# Side chains at the interface of a minibinder and a Crp/Fnr regulator

The target is a Crp/Fnr family transcriptional regulator from Bacillota.

Target sequence: MVLSEIEYLINFLDAHNVPTINKSRHTYLTYHGLEERYTYVLKKGIIKNSIILQDGREFNLSYIAKPDVISLLRDEVSKFTEQPFNVRVESDKATFYQIDRVTFWNYVNANQELQNYVKSYYRKKLSENIFRLQRMMMNGKKGAVCAFIYSLIDLFGRKFEKEC

Starting binder sequence: SMFDDIYDGVAKVVALVKNGKSSKKINKKARDVDKDLMDLIKKDKDLSEEQKVKFRLIVSLMLGIAKIDIDNKKLAAAN

The two are predicted to dock like this:
């Protein structure tokens, strides 16, 4: 049977006896500025991704209500930036697989189906964020940013098209 | 344009990935690009803070996708 990429990941985690944890509403699974040893996969519940600035303001990034890797952006982006993403539980209860971060990436690097999941996840997130940014920039004053993003897409698109 | 240096930096990261350079070298250059982008947009008065976060995230995602594509090709070739 052909499984969706997230179903494959969940089955893989179950097969490897990855433990789960539960968190209640309005608790933070991860928090601003702390080193994180774990990667988390949402099994059940609703969470919110956000950035919390030093002055306490919160910038909400997205809500996730279906099984998905909820810390993947944090794991990859935090290597390049100093802007950690926070995860807060928004449902009454949420259940997460909890995996050592190094172990998770070792699984991904050794398993092409997991690599396909991560690649599809990033491409989906990229498309969603470009779309939202374009909507937030509804005039020509922000044309330089949009032109730059399109030039980057062209750079990566030529690469992806040629190699596919 | 004001983003020319950032574009050149991203192109350099892509070249490092294509040439099979180490993850350490790729991540270092990508970090430099992100820092340069942050410094550039930090002074911008037309972008909101949310827009700056999203723009920075978009560039970081593009860099991450390039790396994953190369790793995926290496795994496929080994099988």
């Amino acid at each position: 049977m052909v499984l969706s990429e997230i179903e494959y990941l969940i089955n893989f985690l179950d097969a490897h006896n990855v433990p789960t944890i539960n968190k209640s509403r309005h608790t933070y699974l991860t928090y601003h500025g702390l080193e994180e040893r774990y990667t988390y996969v949402l099994k059940k519940g609703i969470i919110k991704n956000s950035i919390i600035l030093q002055d306490g303001r919160e910038f909400n990034l997205s809500y996730i209500a279906k099984p998905d890797v909820i810390s993947l952006l944090r794991d990859e982006v935090s290597k390049f930036t100093e802007q950690p993403f926070n995860v807060r539980v928004e449902s009454d209860k949420a259940t997460f697989y909890q995996i050592d971060r190094v172990t998770f990436w070792n699984y991904v690097n050794a398993n092409q189906e997991l690599q396909n999941y991560v690649k599809s996840y990033y491409r989906k997130k990229l498309s969603e964020n470009i779309f939202r940014l374009q909507r937030m920039m509804m005039n020509g004053k922000k044309g330089a940013v949009c032109a730059f993003i399109y030039s980057l897409i062209d750079l990566f698109g030529r690469k992806f098209e040629k190699e596919c | 344009s004001m983003f020319d240096d950032i574009y050149d930096g991203v192109a350099k990261v892509v070249a490092l990935v294509k040439n099979g350079k180490s993850s350490k070298k790729i991540n270092k250059k990508a970090r430099d690009v992100d820092k340069d982008l942050m410094d550039l947009i930090k002074k911008d008065k037309d972008l909101s803070e949310e827009q700056k976060v999203k723009f920075r995230l978009i560039v970081s995602l593009m860099l991450g996708i390039a790396k994953i594509d190369i790793d995926n090709k290496k795994l496929a070739a080994a099988n």

Every verdict on binding here, like every structure, comes from a computed prediction rather than a measurement.

## The start of binder helix 3 and the loop before it

The first mutant carries p.Ser48Asn, in a binder loop where serine only grazes target Met136. When you put this mutation into the binder, predicted affinity for the target stays about the same. Asparagine also just brushes Met136, so the position probably contributes little. The starting design remains the template, the best design so far and the basis for the next mutant.

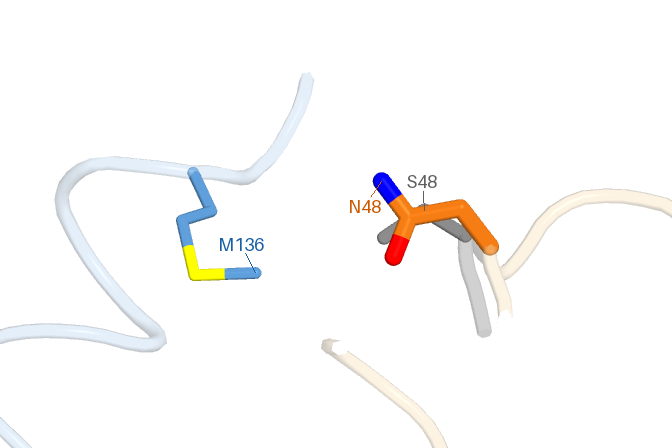
Close-up of p.Ser48Asn, with the old side chain in gray, the new one in orange and target Met136 in blue. The close-ups each come from a single predicted structure, whose polar contacts are dashed; the text goes by what most predictions agree on, which may be fewer bonds.

In helix 3, p.Val53Ile enlarges a valine that rests against target Gln83. In terms of predicted binding, it leaves the binder roughly on par with the template. Isoleucine meets target Ile51 instead, and binder Glu49 reaches target Leu53 and Gln54. These new contacts bring no clear advantage, so Val53 stays.

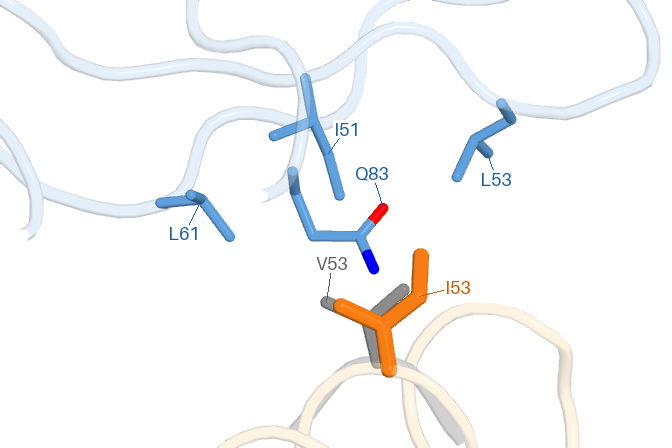
The p.Val53Ile site with target Ile51, Leu53, Leu61 and Gln83.

## Along binder helices 2 and 3

Farther along helix 3, p.Lys67Leu replaces a lysine that has no stable partner on the target. With this mutation, the modelled hold on the target tightens greatly. Leucine lies against target Arg74 and the binder shifts position: its Phe3 reaches target Leu133, its Val53 meets target Ile51, and its Tyr7 hydrogen bonds to target Asp154, while some other hydrophobic contacts lapse. Leucine can plausibly use the hydrocarbon stretch of Arg74 without the repulsion a lysine would face. This mutant becomes the template.

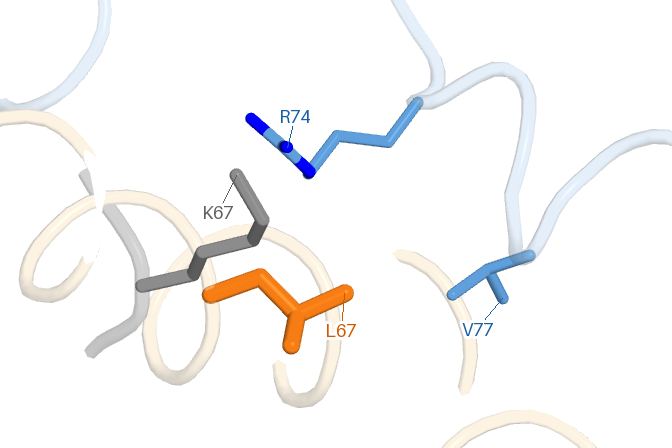
The p.Lys67Leu site with target Arg74 and Val77.

Next comes p.Lys54Arg. This helix 3 lysine touches target Phe59, Leu133 and Met136, hydrogen bonds to Asn129 and sits near the positive charge of Arg132. The predicted binding outlook is strongly negative. Arginine keeps the Asn129 bond and adds one to the backbone of target Leu61, but leaves Phe59 and Met136. Binder Phe3 and Tyr7 also part from target Leu133 and Asp154, respectively. A bulkier cation beside Arg132 probably fits poorly, and the mutation is dropped.

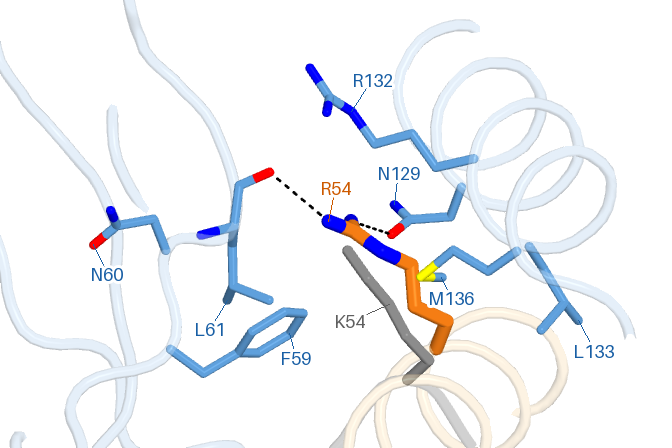
The p.Lys54Arg site with target Phe59, Leu61, Asn129, Arg132, Leu133 and Met136.

On helix 2, p.Asp34Leu changes an aspartate that leans on target Val77. When you put leucine here, predicted affinity falls sharply. The side chain moves to target Phe80, and the contacts of helix 1 rearrange, with binder Val14 leaving target Leu155. This spot beside a target loop may prefer a polar residue. The template keeps Asp34.

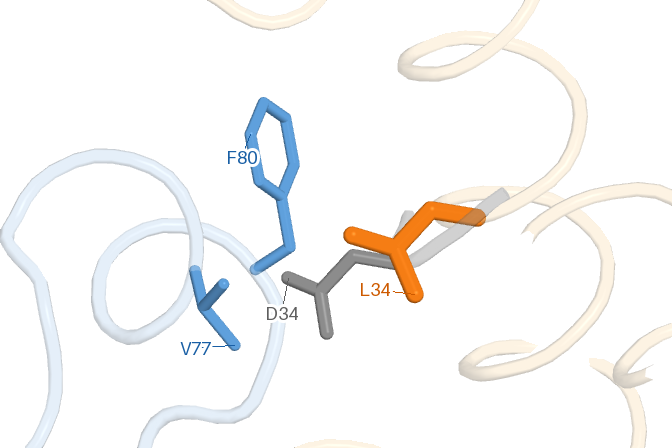
The p.Asp34Leu site with target Val77 and Phe80.

The mutation p.Ile65Glu alters a helix 3 isoleucine nestled among target Tyr122, Arg123 and Phe156. In terms of binding the target, it is predicted to make the binder far inferior to the template. Glutamate forms salt bridges with target Arg123 and Arg158, but loses Phe156, and the binder changes position. The ion pairs apparently cannot repay the cost of putting a charge into hydrophobic packing, so Ile65 stays.

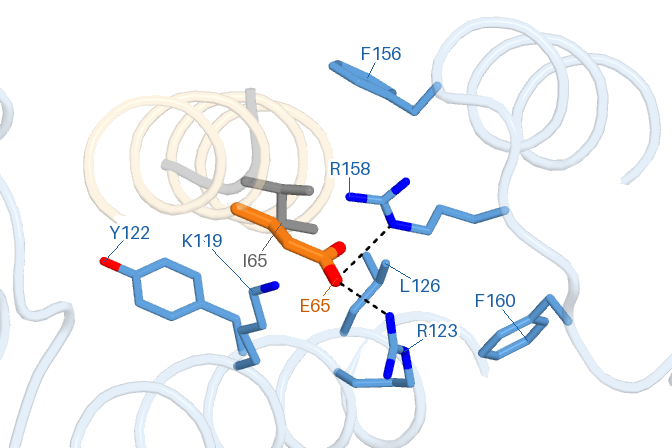
The p.Ile65Glu site with target Tyr122, Arg123, Phe156 and Arg158.

Nearby, p.Leu63Lys replaces a leucine in contact with target Val77. With this mutation, the computed hold on the target loosens greatly. The binder can no longer be placed reliably, so there are no new contacts to explain the result. Losing a nonpolar partner for Val77 is one possibility, and disturbing the binder's own packing is another. Leu63 is retained.

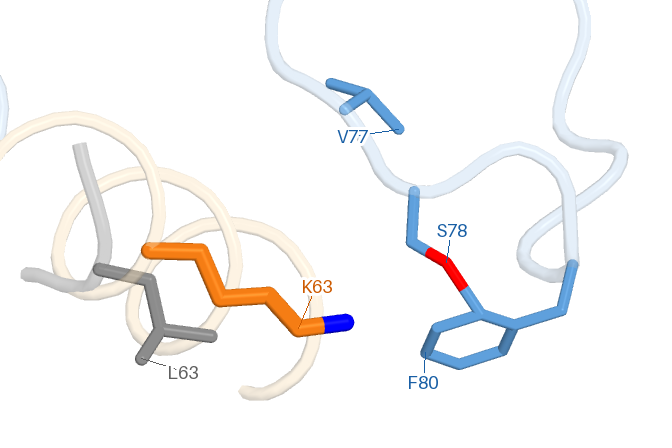
The p.Leu63Lys site with target Val77, Ser78 and Phe80.

One turn earlier, p.Ser60Val changes a serine that only skims target Leu73 and Thr81. The predicted binding outlook is neutral. Valine makes the same glancing contacts, suggesting that neither small side chain reaches far enough to matter. The template is unchanged.

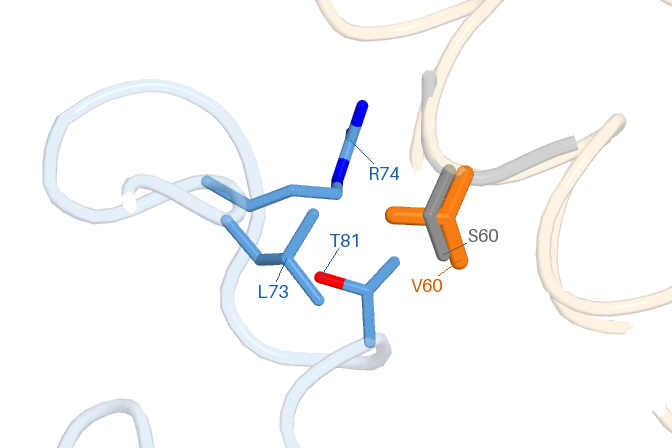
The p.Ser60Val site with target Leu73, Arg74 and Thr81.

Back on helix 2, p.Asp34Phe puts an aromatic ring in place of the aspartate next to target Val77. When you make this mutation, expected affinity drops steeply. The ring finds no lasting partner, and binder Ile58 loses target Phe148, although binder Lys42 gains a salt bridge with target Glu82. As with leucine, added hydrophobic surface here seems to unsettle the wider interface. Asp34 stays.

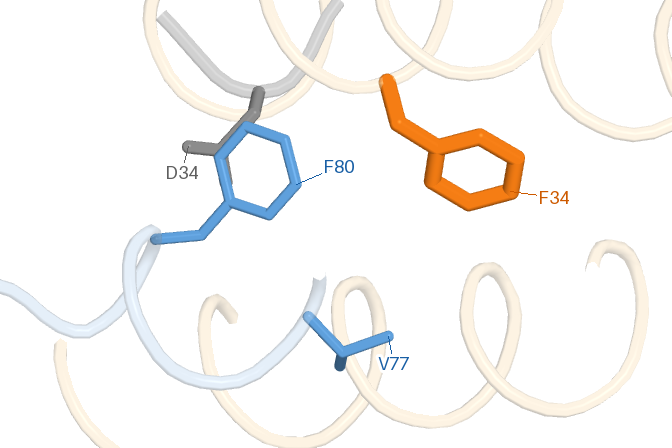
The p.Asp34Phe site with target Val77 and Phe80.

## The patch around target Leu133 and Met136

Early in helix 3, p.Gln51Leu replaces a glutamine that lies against target Leu133 and Met136 and hydrogen bonds to the Met136 backbone. In terms of modelled binding, the mutant is far inferior to the template. Leucine touches target Met136 and Met137, but gives up Leu133, and its side chain cannot hydrogen bond. The glutamine amide may help seat this end of the helix, and it is kept.

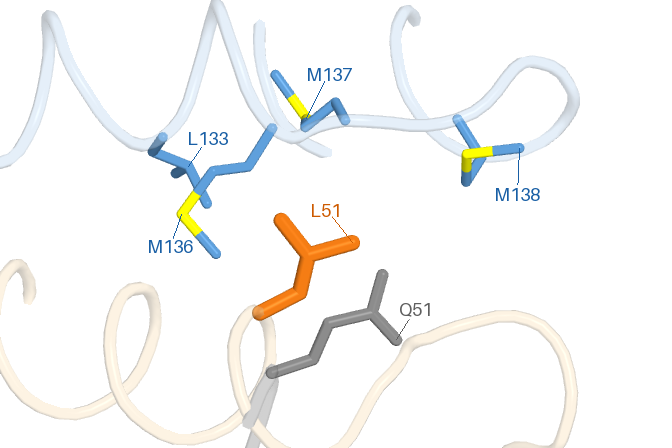
The p.Gln51Leu site with target Leu133, Met136, Met137 and Met138.

The mutation p.Gln51Asn keeps that amide but shortens by one carbon the side chain reaching target Leu133 and Met136. With it, the predicted hold on the target loosens markedly. Asparagine retains only Leu133, while binder Val53 and Lys54 lose target Phe59, and Lys54 loses its bond to target Asn129. Together, the two replacements suggest that both reach and polarity matter. Gln51 remains.

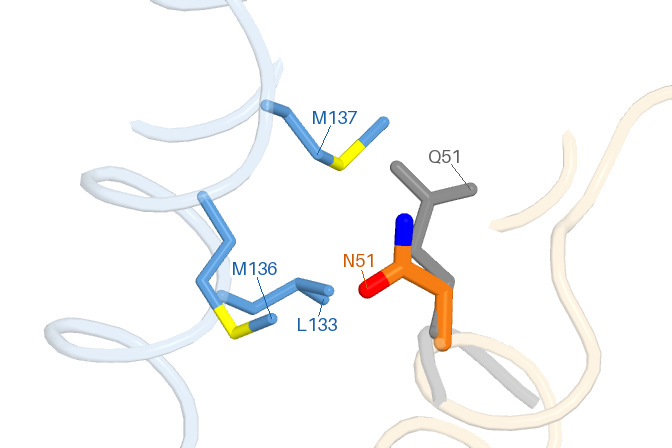
The p.Gln51Asn site with target Leu133, Met136 and Met137.

The next mutant, p.Lys54Leu, replaces the lysine that contacts target Phe59, Leu133 and Met136 and bonds to Asn129, close to Arg132. The predicted binding outlook is positive. Leucine gives up the hydrogen bond and Met136, but fits against Phe59, Arg132 and Leu133. Relief of charge repulsion likely outweighs those losses, a reading consistent with the arginine result. This mutant becomes the template, carrying both Leu54 and Leu67.

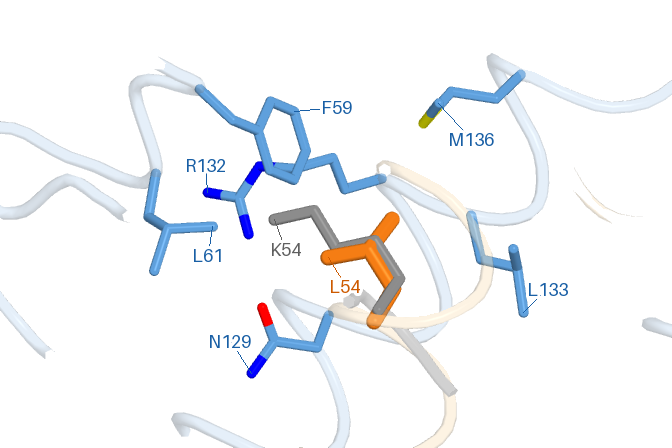
The p.Lys54Leu site with target Phe59, Asn129, Arg132, Leu133 and Met136.

## The central face and its flanks

On the helix 2 flank, p.Asp34His exchanges the aspartate beside target Val77 for histidine. When you put it into the binder, predicted affinity roughly holds. Histidine rests on target Phe80 and hydrogen bonds to its backbone, while binder Leu75 loses target Ala110, Asn111 and Gln112. Polarity may explain why histidine is tolerated where leucine and phenylalanine are not, though those mutants use an earlier template. Asp34 stays.

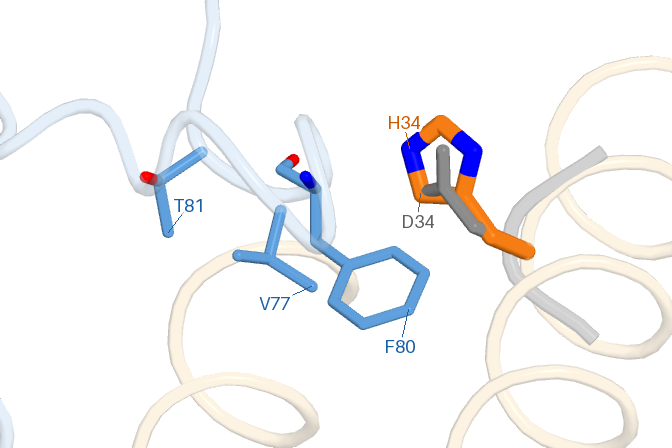
The p.Asp34His site with target Val77, Phe80 and Thr81.

In the middle of helix 3, p.Leu61Asn changes a leucine seated against target Tyr122, Lys125 and Leu126. In terms of expected binding, it makes the binder far inferior to the template. Asparagine hydrogen bonds to target Asn129 and the Leu126 backbone, but no longer touches Tyr122. A polar group must shed water to enter an interface, so the new bonds probably return less than the leucine's packing provides. Leu61 is kept.

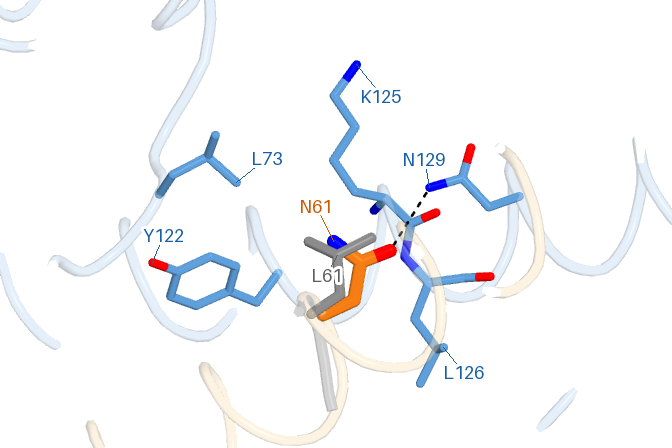
The p.Leu61Asn site with target Tyr122, Lys125, Leu126 and Asn129.

On helix 1, p.Phe3Leu replaces a ring that spans target Leu133, Met137, Val145 and Phe148. With this mutation, the modelled hold on the target is essentially unchanged. Leucine still covers Val145 and Phe148, which seems sufficient. Its contact with Leu133 disappears, as does the bond from binder Tyr7 to target Asp154, so these losses alone are unlikely to explain the poorer mutants that share them. The template keeps Phe3.

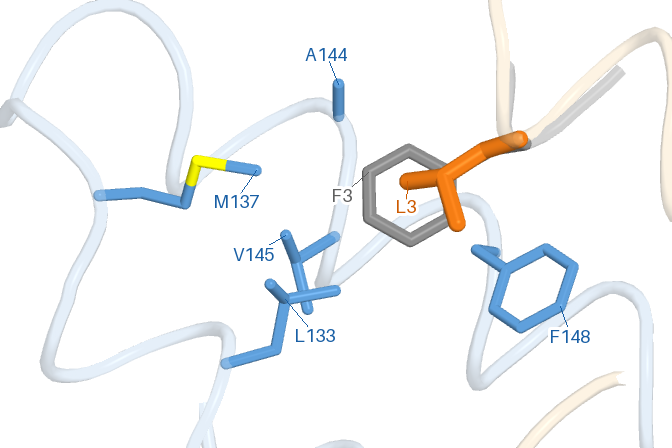
The p.Phe3Leu site with target Leu133, Met137, Val145 and Phe148.

Late in helix 3, p.Ile70Arg changes an isoleucine that makes no consistent contact with the target. The predicted binding outlook is positive. Arginine forms a salt bridge with target Glu76, despite lying near target Arg74. Binder Leu67 now also touches Glu76, and binder Ile68 gains target Gln115 and Val118. The ion pair and added packing presumably outweigh the nearby like charge, and the mutation is carried forward.

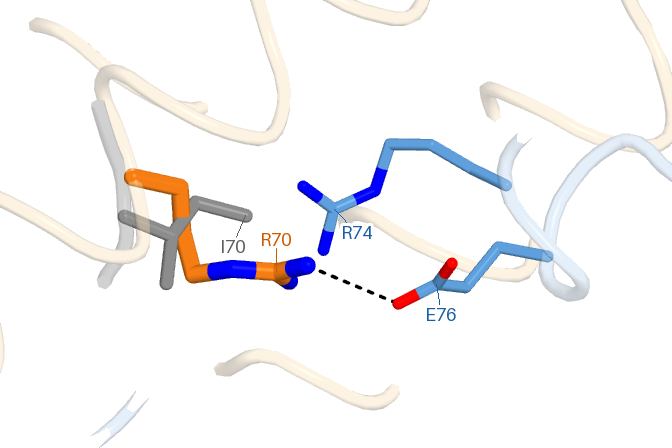
The p.Ile70Arg site with target Arg74 and Glu76.

## The whole interface

The best design of the series combines p.Lys54Leu, p.Lys67Leu and p.Ile70Arg. It is predicted to bind far better than the starting design, and its interface is modelled with confidence.

Final binder sequence: SMFDDIYDGVAKVVALVKNGKSSKKINKKARDVDKDLMDLIKKDKDLSEEQKVLFRLIVSLMLGIALIDRDNKKLAAAN

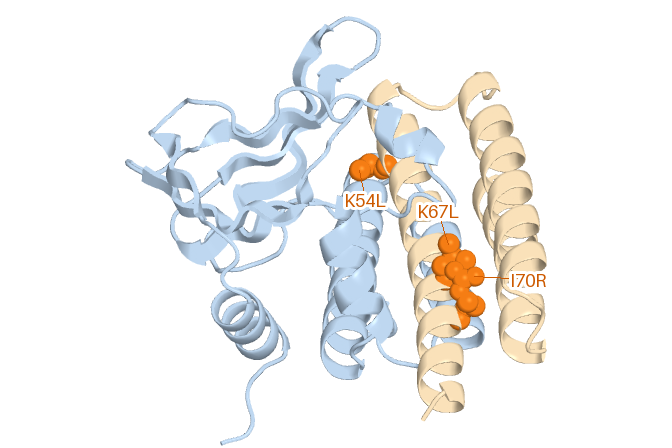
The final complex, with the target in pale blue, the binder in pale orange and the side chains that differ from the start as orange spheres.

The predictions favor a hydrophobic face on binder helix 3. Its Ile58, Leu61, Met62 and Ile65 cover the target surface formed by Tyr122, Leu126, Phe148 and Phe156, while its Leu63 meets target Val77. Helix 1 extends this face, with either phenylalanine or leucine at position 3. At binder positions 54 and 67, beside target Arg132 and Arg74, leucine is favored over lysine.

Polar residues are favored in particular places on the binder: a full-length glutamine at 51, aspartate or histidine at 34, and arginine at 70, within reach of target Glu76. The reason for the glutamine preference remains uncertain, since its hydrogen bond to the target backbone is absent from the final model. Binder positions 48, 53 and 60 tolerate the modest changes tried.

The predictions argue against a positive charge at binder position 54, lysine at 63, large nonpolar residues at 34, and trading the hydrophobic packing at 61 or 65 for polar contacts, even when new hydrogen bonds or salt bridges form.